The binder covered a surface of a DUF6998 domain-containing protein from Pseudomonadota where helices run alongside strands and loops, and where exposed hydrophobic side chains lie among charged ones. All structures and binding outcomes described here were computational predictions, and none was measured experimentally.

Target sequence: MNDDVEELLVAAIDLAAKYKKLTGKPLGITGEVAEFYASKLLGLKLMEARSAGYDATGSDARKIQIKGRSLSDSSKPGQRLGSIRLEHEWDSVILVLMDDVFTVEEMWEAYRPEVTYALLAPGSKSRNERGSLSISKFKQIGRKVWPVGL

Starting 69-residue minibinder: MKLPSPEELAKITLSPEFLEDLKKRSPKTYKRHMAYLEEVGEDNLEEFLKENESHRVVMQVNVYFFLNQ

Structure prediction before any mutation:
């Protein structure tokens, strides 16, 4: 990501935060913001738009789907990720959690076997809610990858 | 507006006005920033921001918010 794109994204994040404060809506850019943080903070290589069902590659070449959520302390319990498509070719999912002004707070990663098991379990609420997992379930099957250390 | 340099970030992120704003808007980020400040010291913050891209990026976003309120 070059410096000009980074400047544009930081400006867009500021606008989205102001818009959300006034309207309660995230201006439709939560996914782009999540990809920005994951790329910059985890060193991922972002794919071009409309690539084959994943958003980035890691240094080990794993294919990664990136999901973002911007939440406040007043958000309802049981918040969920966006839909995860098992038919797409990805090795892991990274969840980028941000506060209600789009400042990144945590990132979590879960691998395909655990995600698949959680989504396909018989009687799973995840299947009934169109292939999504709760944030708490995602954390249970994954691990925190950012911040690390302090 | 161009993103601040590590030198500019160090000056702004030490200011009481920025710290009050960050604490109010993003308390978890404020806490992490203060932990780094305690670990490295104010005099070393510029060099820390040059070396720690993760914290530098987070501070760049929040300084942008602060300056464009």
């Amino acid at each position: 990501m070059n410096d000009d794109v980074e400047e544009l994204l930081v400006a867009a994040i500021d606008l989205a935060a102001k818009y959300k404060k006034l309207t309660g809506k995230p201006l439709g850019i939560t996914g782009e913001v999540a990809e920005f943080y994951a790329s910059k903070l985890l060193g991922l290589k972002l794919m071009e738009a409309r690539s084959a069902g994943y958003d980035a590659t890691g240094s080990d070449a794993r294919k990664i789907q990136i999901k973002g959520r911007s939440l406040s302390d007043s958000s309802k319990p049981g918040q969920r990720l966006g839909s995860i498509r098992l038919e797409h070719e990805w090795d892991s999912v990274i969840l980028v959690l941000m506060d209600d002004v789009f400042t990144v707070e945590e990132m979590w990663e879960a691998y395909r076997p655990e995600v698949t098991y959680a989504l396909l379990a018989p009687g799973s609420k995840s299947r009934n809610e169109r292939g999504s997992l709760s944030i708490s379930k995602f954390k249970q099957i994954g691990r925190k990858v950012w911040p690390v250390g302090l | 507006m161009k993103l601040p340099s590590p030198e500019e970030l160090a000056k702004i992120t030490l200011s009481p006005e920025f710290l009050e704003d960050l604490k109010k808007r993003s308390p978890k980020t404020y806490k992490r920033h203060m932990a780094y400040l305690e670990e490295v010291g104010e005099d070393n913050l510029e060099e820390f921001l040059k070396e720690n891209e993760s914290h530098r990026v987070v501070m760049q976003v929040n300084v942008y918010f602060f300056l464009n309120q």

The binder's fifth helix, with contacts running from Glu53 to Asn68, lay across target residues including Val10, Asp14, Phe36, Lys40, Thr103 and Trp146. Its third helix met target Thr103, Glu105 and the C-terminal segment, while Leu3 and Ser26 reached the target from loops. Substitutions below are in the binder, and each mutant was compared with the current lead, initially the starting design.

With Tyr64Leu, the modelled interface deteriorated. Tyr64 had lain against target Val10, Ala11 and Asp14, whereas leucine reached only Val10 and Asp14. The shorter side chain probably covered this helical face less fully than the ring, and it was not kept.

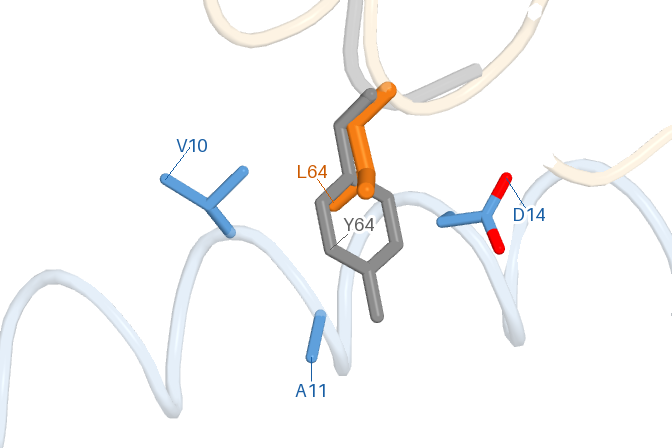
Tyr64Leu beside target Val10, Ala11 and Asp14, with the old side chain gray, the new one orange and target residues blue. In every panel, a dashed line is a polar contact in that particular model; the description keeps to bonds found in a majority of the models.

Val61Phe caused a large deterioration, and the binder could no longer be placed reliably. Val61, in the middle of the fifth helix's binding face, had rested on target Val10. A phenyl ring may have been too bulky for that space.

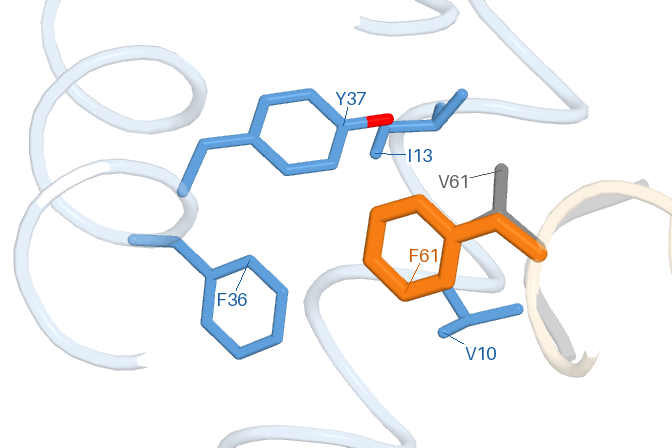
Val61Phe with target Val10, Ile13, Phe36 and Tyr37.

Leu3Tyr improved the modelled interface. Leucine in this N-terminal loop had packed against target Glu6, Glu7 and Val10. Tyrosine concentrated on Glu6, adding a hydrogen bond, for which its hydroxyl suits a carboxylate partner. Elsewhere, binder Arg32 gained a hydrogen bond to the backbone of target Leu150 and binder Val61 met target Phe36, so the benefit may not have been purely local. This mutant became the current lead.

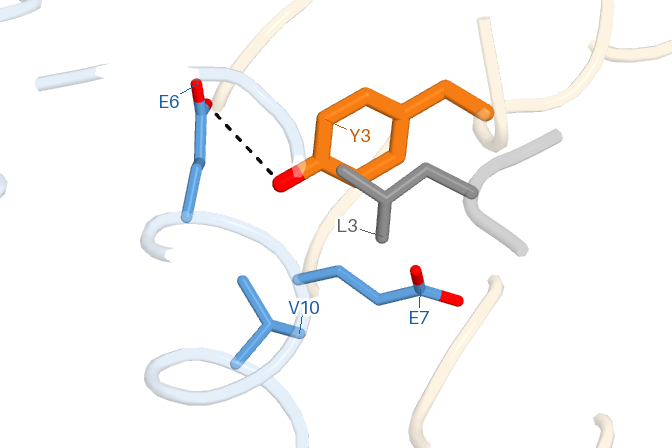
Leu3Tyr with target Glu6, Glu7 and Val10.

The mutant Tyr36Ser/Glu39Phe/Asn68Ser fared far worse, yielding no dependable complex. In the third helix, Tyr36 had packed on target Leu150 and Glu39 had only grazed it, while Asn68 had made a backbone hydrogen bond with target Lys18. Losing the aromatic cover on Leu150 could have mattered, but the substitutions were not separated.

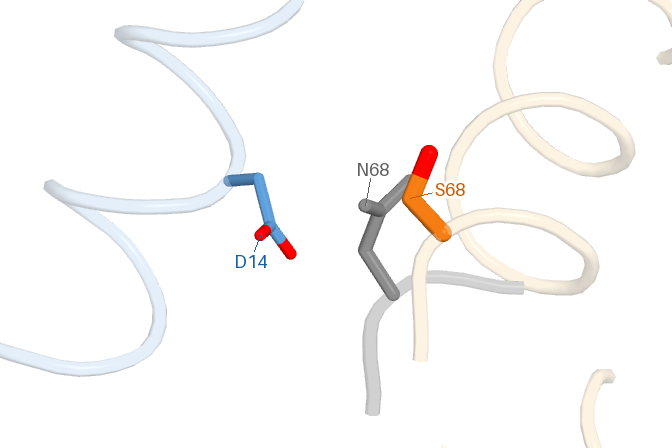
Asn68Ser near target Asp14.

After Tyr3Asn, the modelled interface deteriorated sharply and the binder's position became uncertain. Tyr3 had both packed on and hydrogen-bonded to target Glu6. Asparagine can also donate hydrogen bonds, but presumably lacked the reach and nonpolar surface that tyrosine or leucine offered.

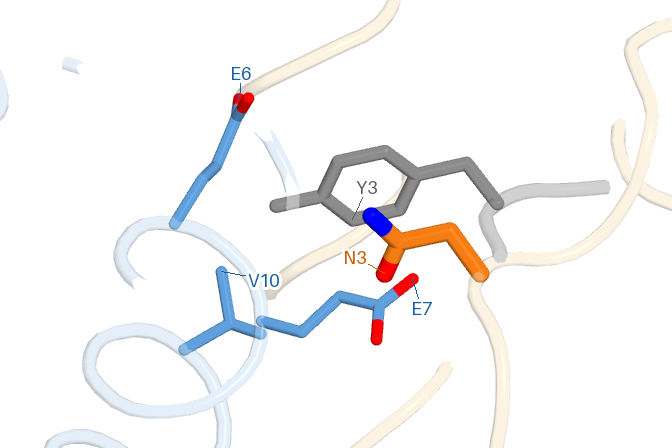
Tyr3Asn with target Glu6, Glu7 and Val10.

Lys2Thr/Tyr36Gly/Val61Ala likewise brought a steep decline, with no trustworthy binding geometry. Lys2 had scarcely touched target Glu7, but Tyr36 and Val61 had packed on target Leu150 and Phe36, respectively. Trimming both removed nonpolar surface, and glycine may also have destabilized the third helix, although no single cause could be assigned.

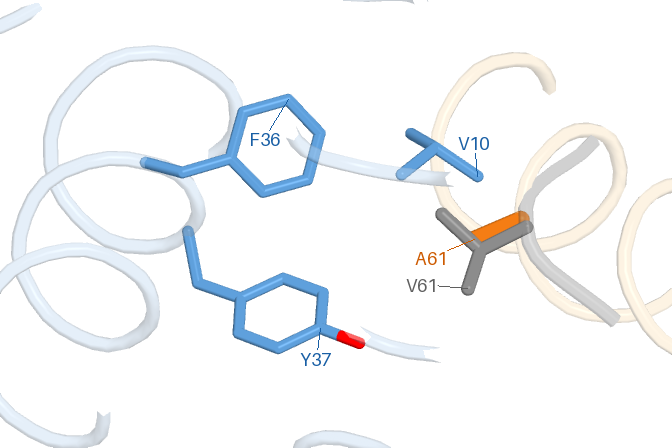
Val61Ala, laid onto the earlier design's pose, with target Val10, Phe36 and Tyr37.

The modelled interface deteriorated greatly for Tyr3Phe/Ser54Asp/Val58Ile, which did not settle into a credible complex. Phenylalanine lacked the hydroxyl available to bond with target Glu6. The other substitutions altered the fifth helix where it met target Trp146, to which Ser54 had hydrogen-bonded and against which Val58 had packed. Added charge or bulk there may have been unfavorable, but the individual effects remained unknown.

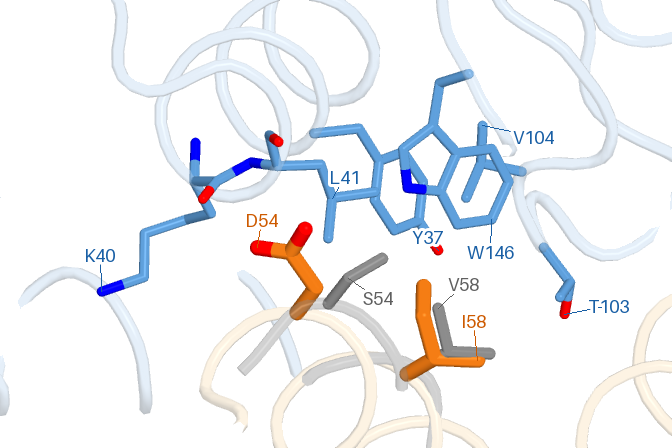
Val58Ile and Ser54Asp with target residues including Lys40, Leu41 and Trp146.

Arg32Gly was strongly detrimental, leaving the binding mode unresolved. From the third helix, Arg32 had packed along target Pro147 and Leu150 and hydrogen-bonded to the Leu150 backbone. Glycine offers neither the long aliphatic stem nor the polar tip, and its flexibility may have compounded the loss.

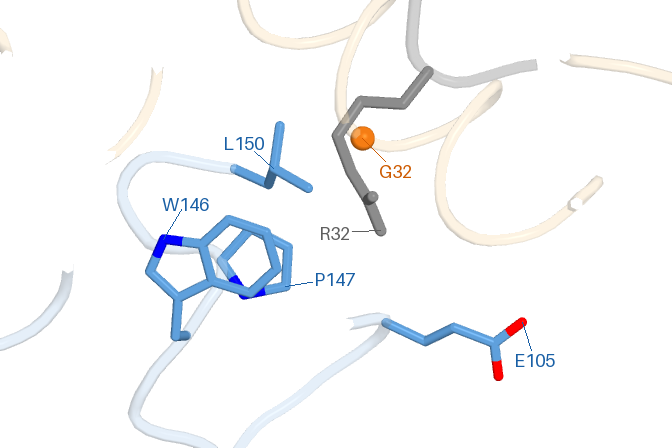
Arg32Gly with target Glu105, Trp146, Pro147 and Leu150.

A large deterioration also followed Ser26Lys, for which no reliable placement emerged. The loop residue Ser26 had hydrogen-bonded to target Asp99 and Thr103. Although lysine complements aspartate in charge, it was probably too long to reproduce these close contacts.

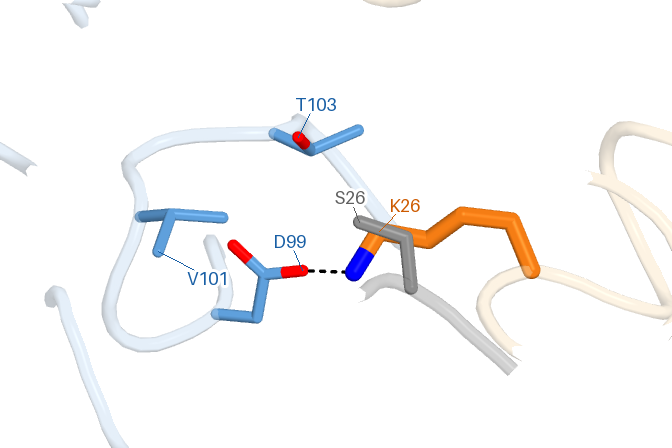
Ser26Lys with target Asp99, Val101 and Thr103.

With Phe65Gln, the modelled interface improved. Phe65, near the end of the fifth helix, had packed on target Ile13 and Asp14. Glutamine retained the Asp14 contact and hydrogen-bonded to the backbone of target Val101, suggesting that an amide satisfied a polar group that the ring could not. Binder Val61 shifted from target Phe36 to Ile13, and binder Tyr3 and Ala35 gained packing on target Glu7 and Leu150, respectively. Gln65 joined Tyr3 in the current lead.

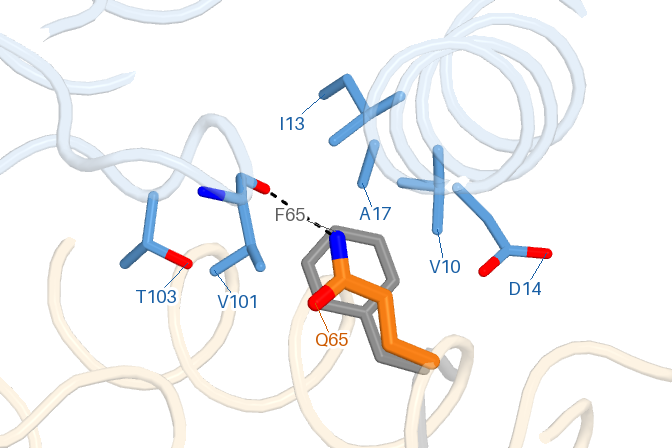
Phe65Gln with target residues including Ile13, Asp14 and Val101.

Ser54Leu left the modelled interface essentially unchanged. Leucine exchanged the hydrogen bond to target Trp146 for packing against Tyr37, Lys40, Leu41, Met107 and Trp146. Binder Arg56 gained a salt bridge with target Glu6 but approached the like-charged Lys40, and binder Ser26 lost its hydrogen bond to target Thr103. Gains and losses apparently cancelled, and serine was retained.

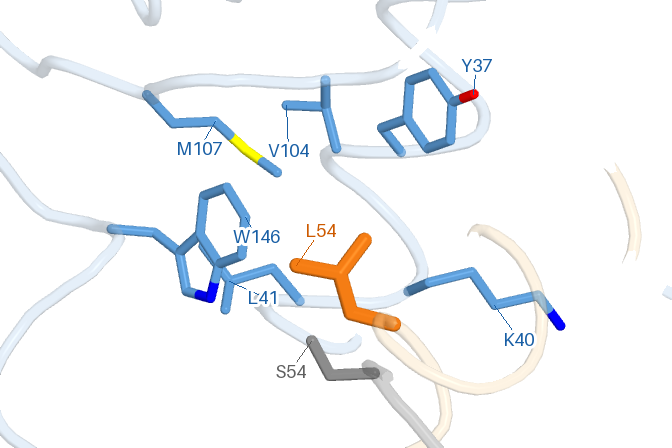
Ser54Leu with target residues including Tyr37, Leu41, Met107 and Trp146.

For Ala35Asn/Gln60Leu/Tyr64His, the modelled interface deteriorated markedly. Ala35 had packed on target Leu150, whereas asparagine found no stable partner. Position 60 remained marginal, skimming target Val10 and now Glu6, and histidine kept the contacts of Tyr64 with target Val10, Ala11 and Asp14. The hydrogen bond from binder Ser26 to target Thr103 disappeared, but these modest differences did not clearly account for so large a decline.

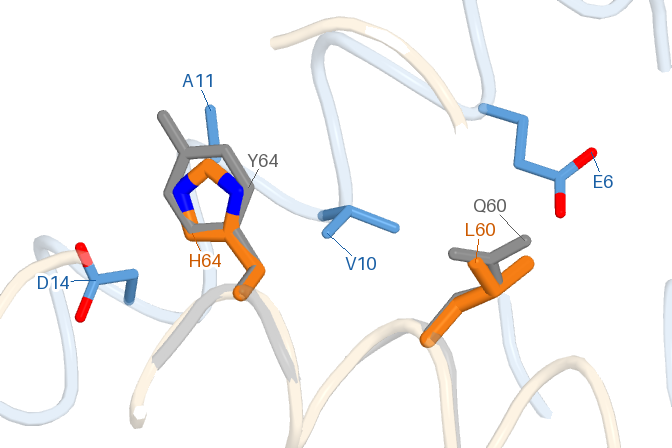
Tyr64His and Gln60Leu with target Glu6, Val10, Ala11 and Asp14.

Val58Ala made the modelled interface much worse. Valine had packed on target Trp146, while alanine only brushed Trp146 and Leu41. Binder Ser54 gained contact with target Leu41, and Glu39 replaced Ala35 against target Leu150, but these adjustments seemingly could not make up for the gap beside the indole ring.

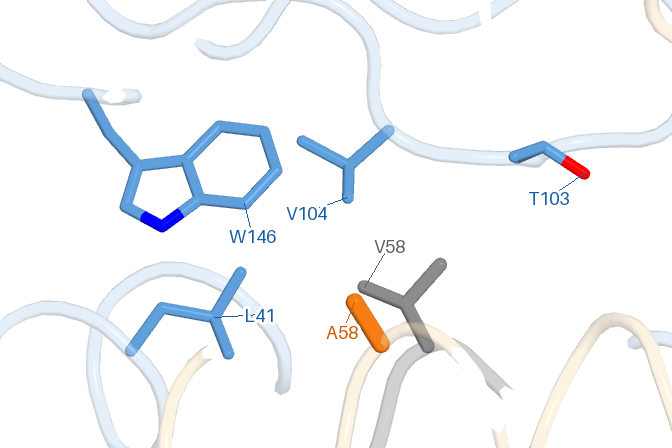
Val58Ala with target Leu41, Thr103, Val104 and Trp146.

Arg25Lys produced a pronounced deterioration despite conserving charge. Arg25, in the second helix, had made only glancing contact with target Asp99 and Val101, and lysine actually packed on Val101. The local contacts therefore did not explain the result. Hydrogen bonds from binder Tyr3 to target Glu6 and from binder Ser26 to target Thr103 were lost, which may indicate a wider shift.

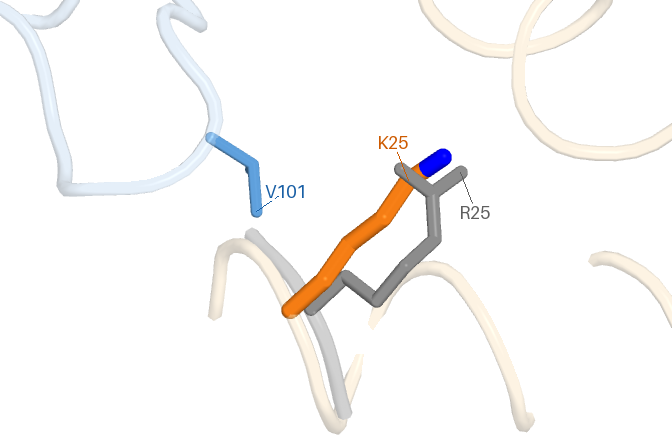
Arg25Lys beside target Val101.

The modelled interface improved with Tyr3Leu/Glu39Ala/Glu53Lys. The restored Leu3 packed on target Glu6, Glu7 and Val10, as tyrosine had in the current lead, but without the hydrogen bond. Ala39 gave up a faint contact with target Leu150, from which binder Ala35 also withdrew. Lys53 packed against target Lys40, replacing a salt bridge with a pairing of like charges. These contacts did not explain the gain, and no substitution could be credited alone. All were carried forward.

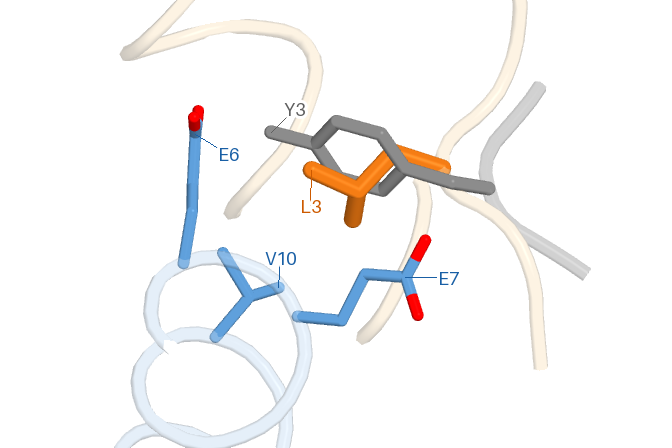
Tyr3Leu with target Glu6, Glu7 and Val10.

Asn62Tyr led to a severe deterioration, with no convincing bound arrangement. Asn62 had hydrogen-bonded from the fifth helix to target Thr103. The much larger tyrosine probably could neither fit that space nor make the same bond, and asparagine was kept.

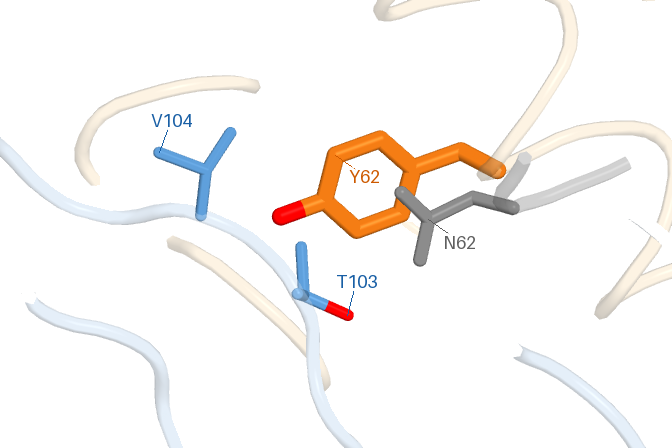
Asn62Tyr with target Thr103 and Val104.

The best design overall differed from the start by Glu39Ala/Glu53Lys/Phe65Gln, position 3 having returned to leucine. Its interface was predicted with confidence and was far better than the starting model's.

Final sequence: MKLPSPEELAKITLSPEFLEDLKKRSPKTYKRHMAYLEAVGEDNLEEFLKENKSHRVVMQVNVYQFLNQ

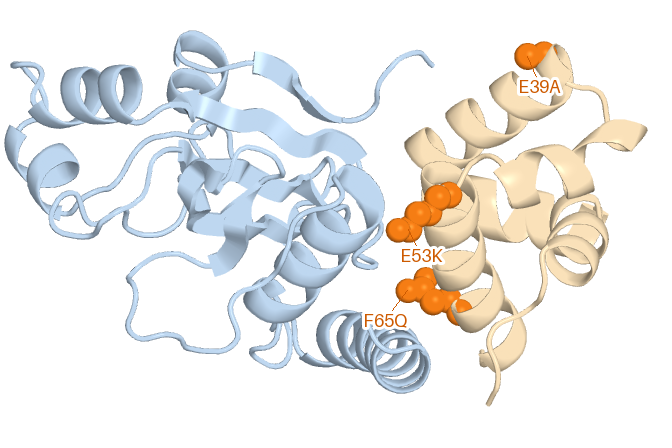
The final complex, with the target pale blue, the binder pale orange and side chains that differ from the start as orange spheres.

Overall, the predictions favored a binder helix bearing medium-sized hydrophobic side chains at its center: Val61 against target Ile13, Val58 against target Trp146, and the unvaried Val57 against target Phe36 and Leu41. Around these, they favored tyrosine over leucine at binder position 64, covering target Val10, Ala11 and Asp14, and leucine or tyrosine at position 3, beside target Glu6. Polar contacts were best made by Ser26 to target Asp99, Asn62 to target Thr103 and Gln65 to the target Val101 backbone. Arginine was preferred at positions 25 and 32, the latter finally meeting target Pro147 and the Glu105 backbone. Tyr36 on target Leu150 appeared worth keeping, though it was only changed in combinations. Position 54 accepted serine or leucine, and a salt bridge to target Lys40 proved dispensable in the models. The predictions argued against enlarging binder positions 26, 61 or 62, shrinking 32 or 58, and placing a short polar side chain at position 3.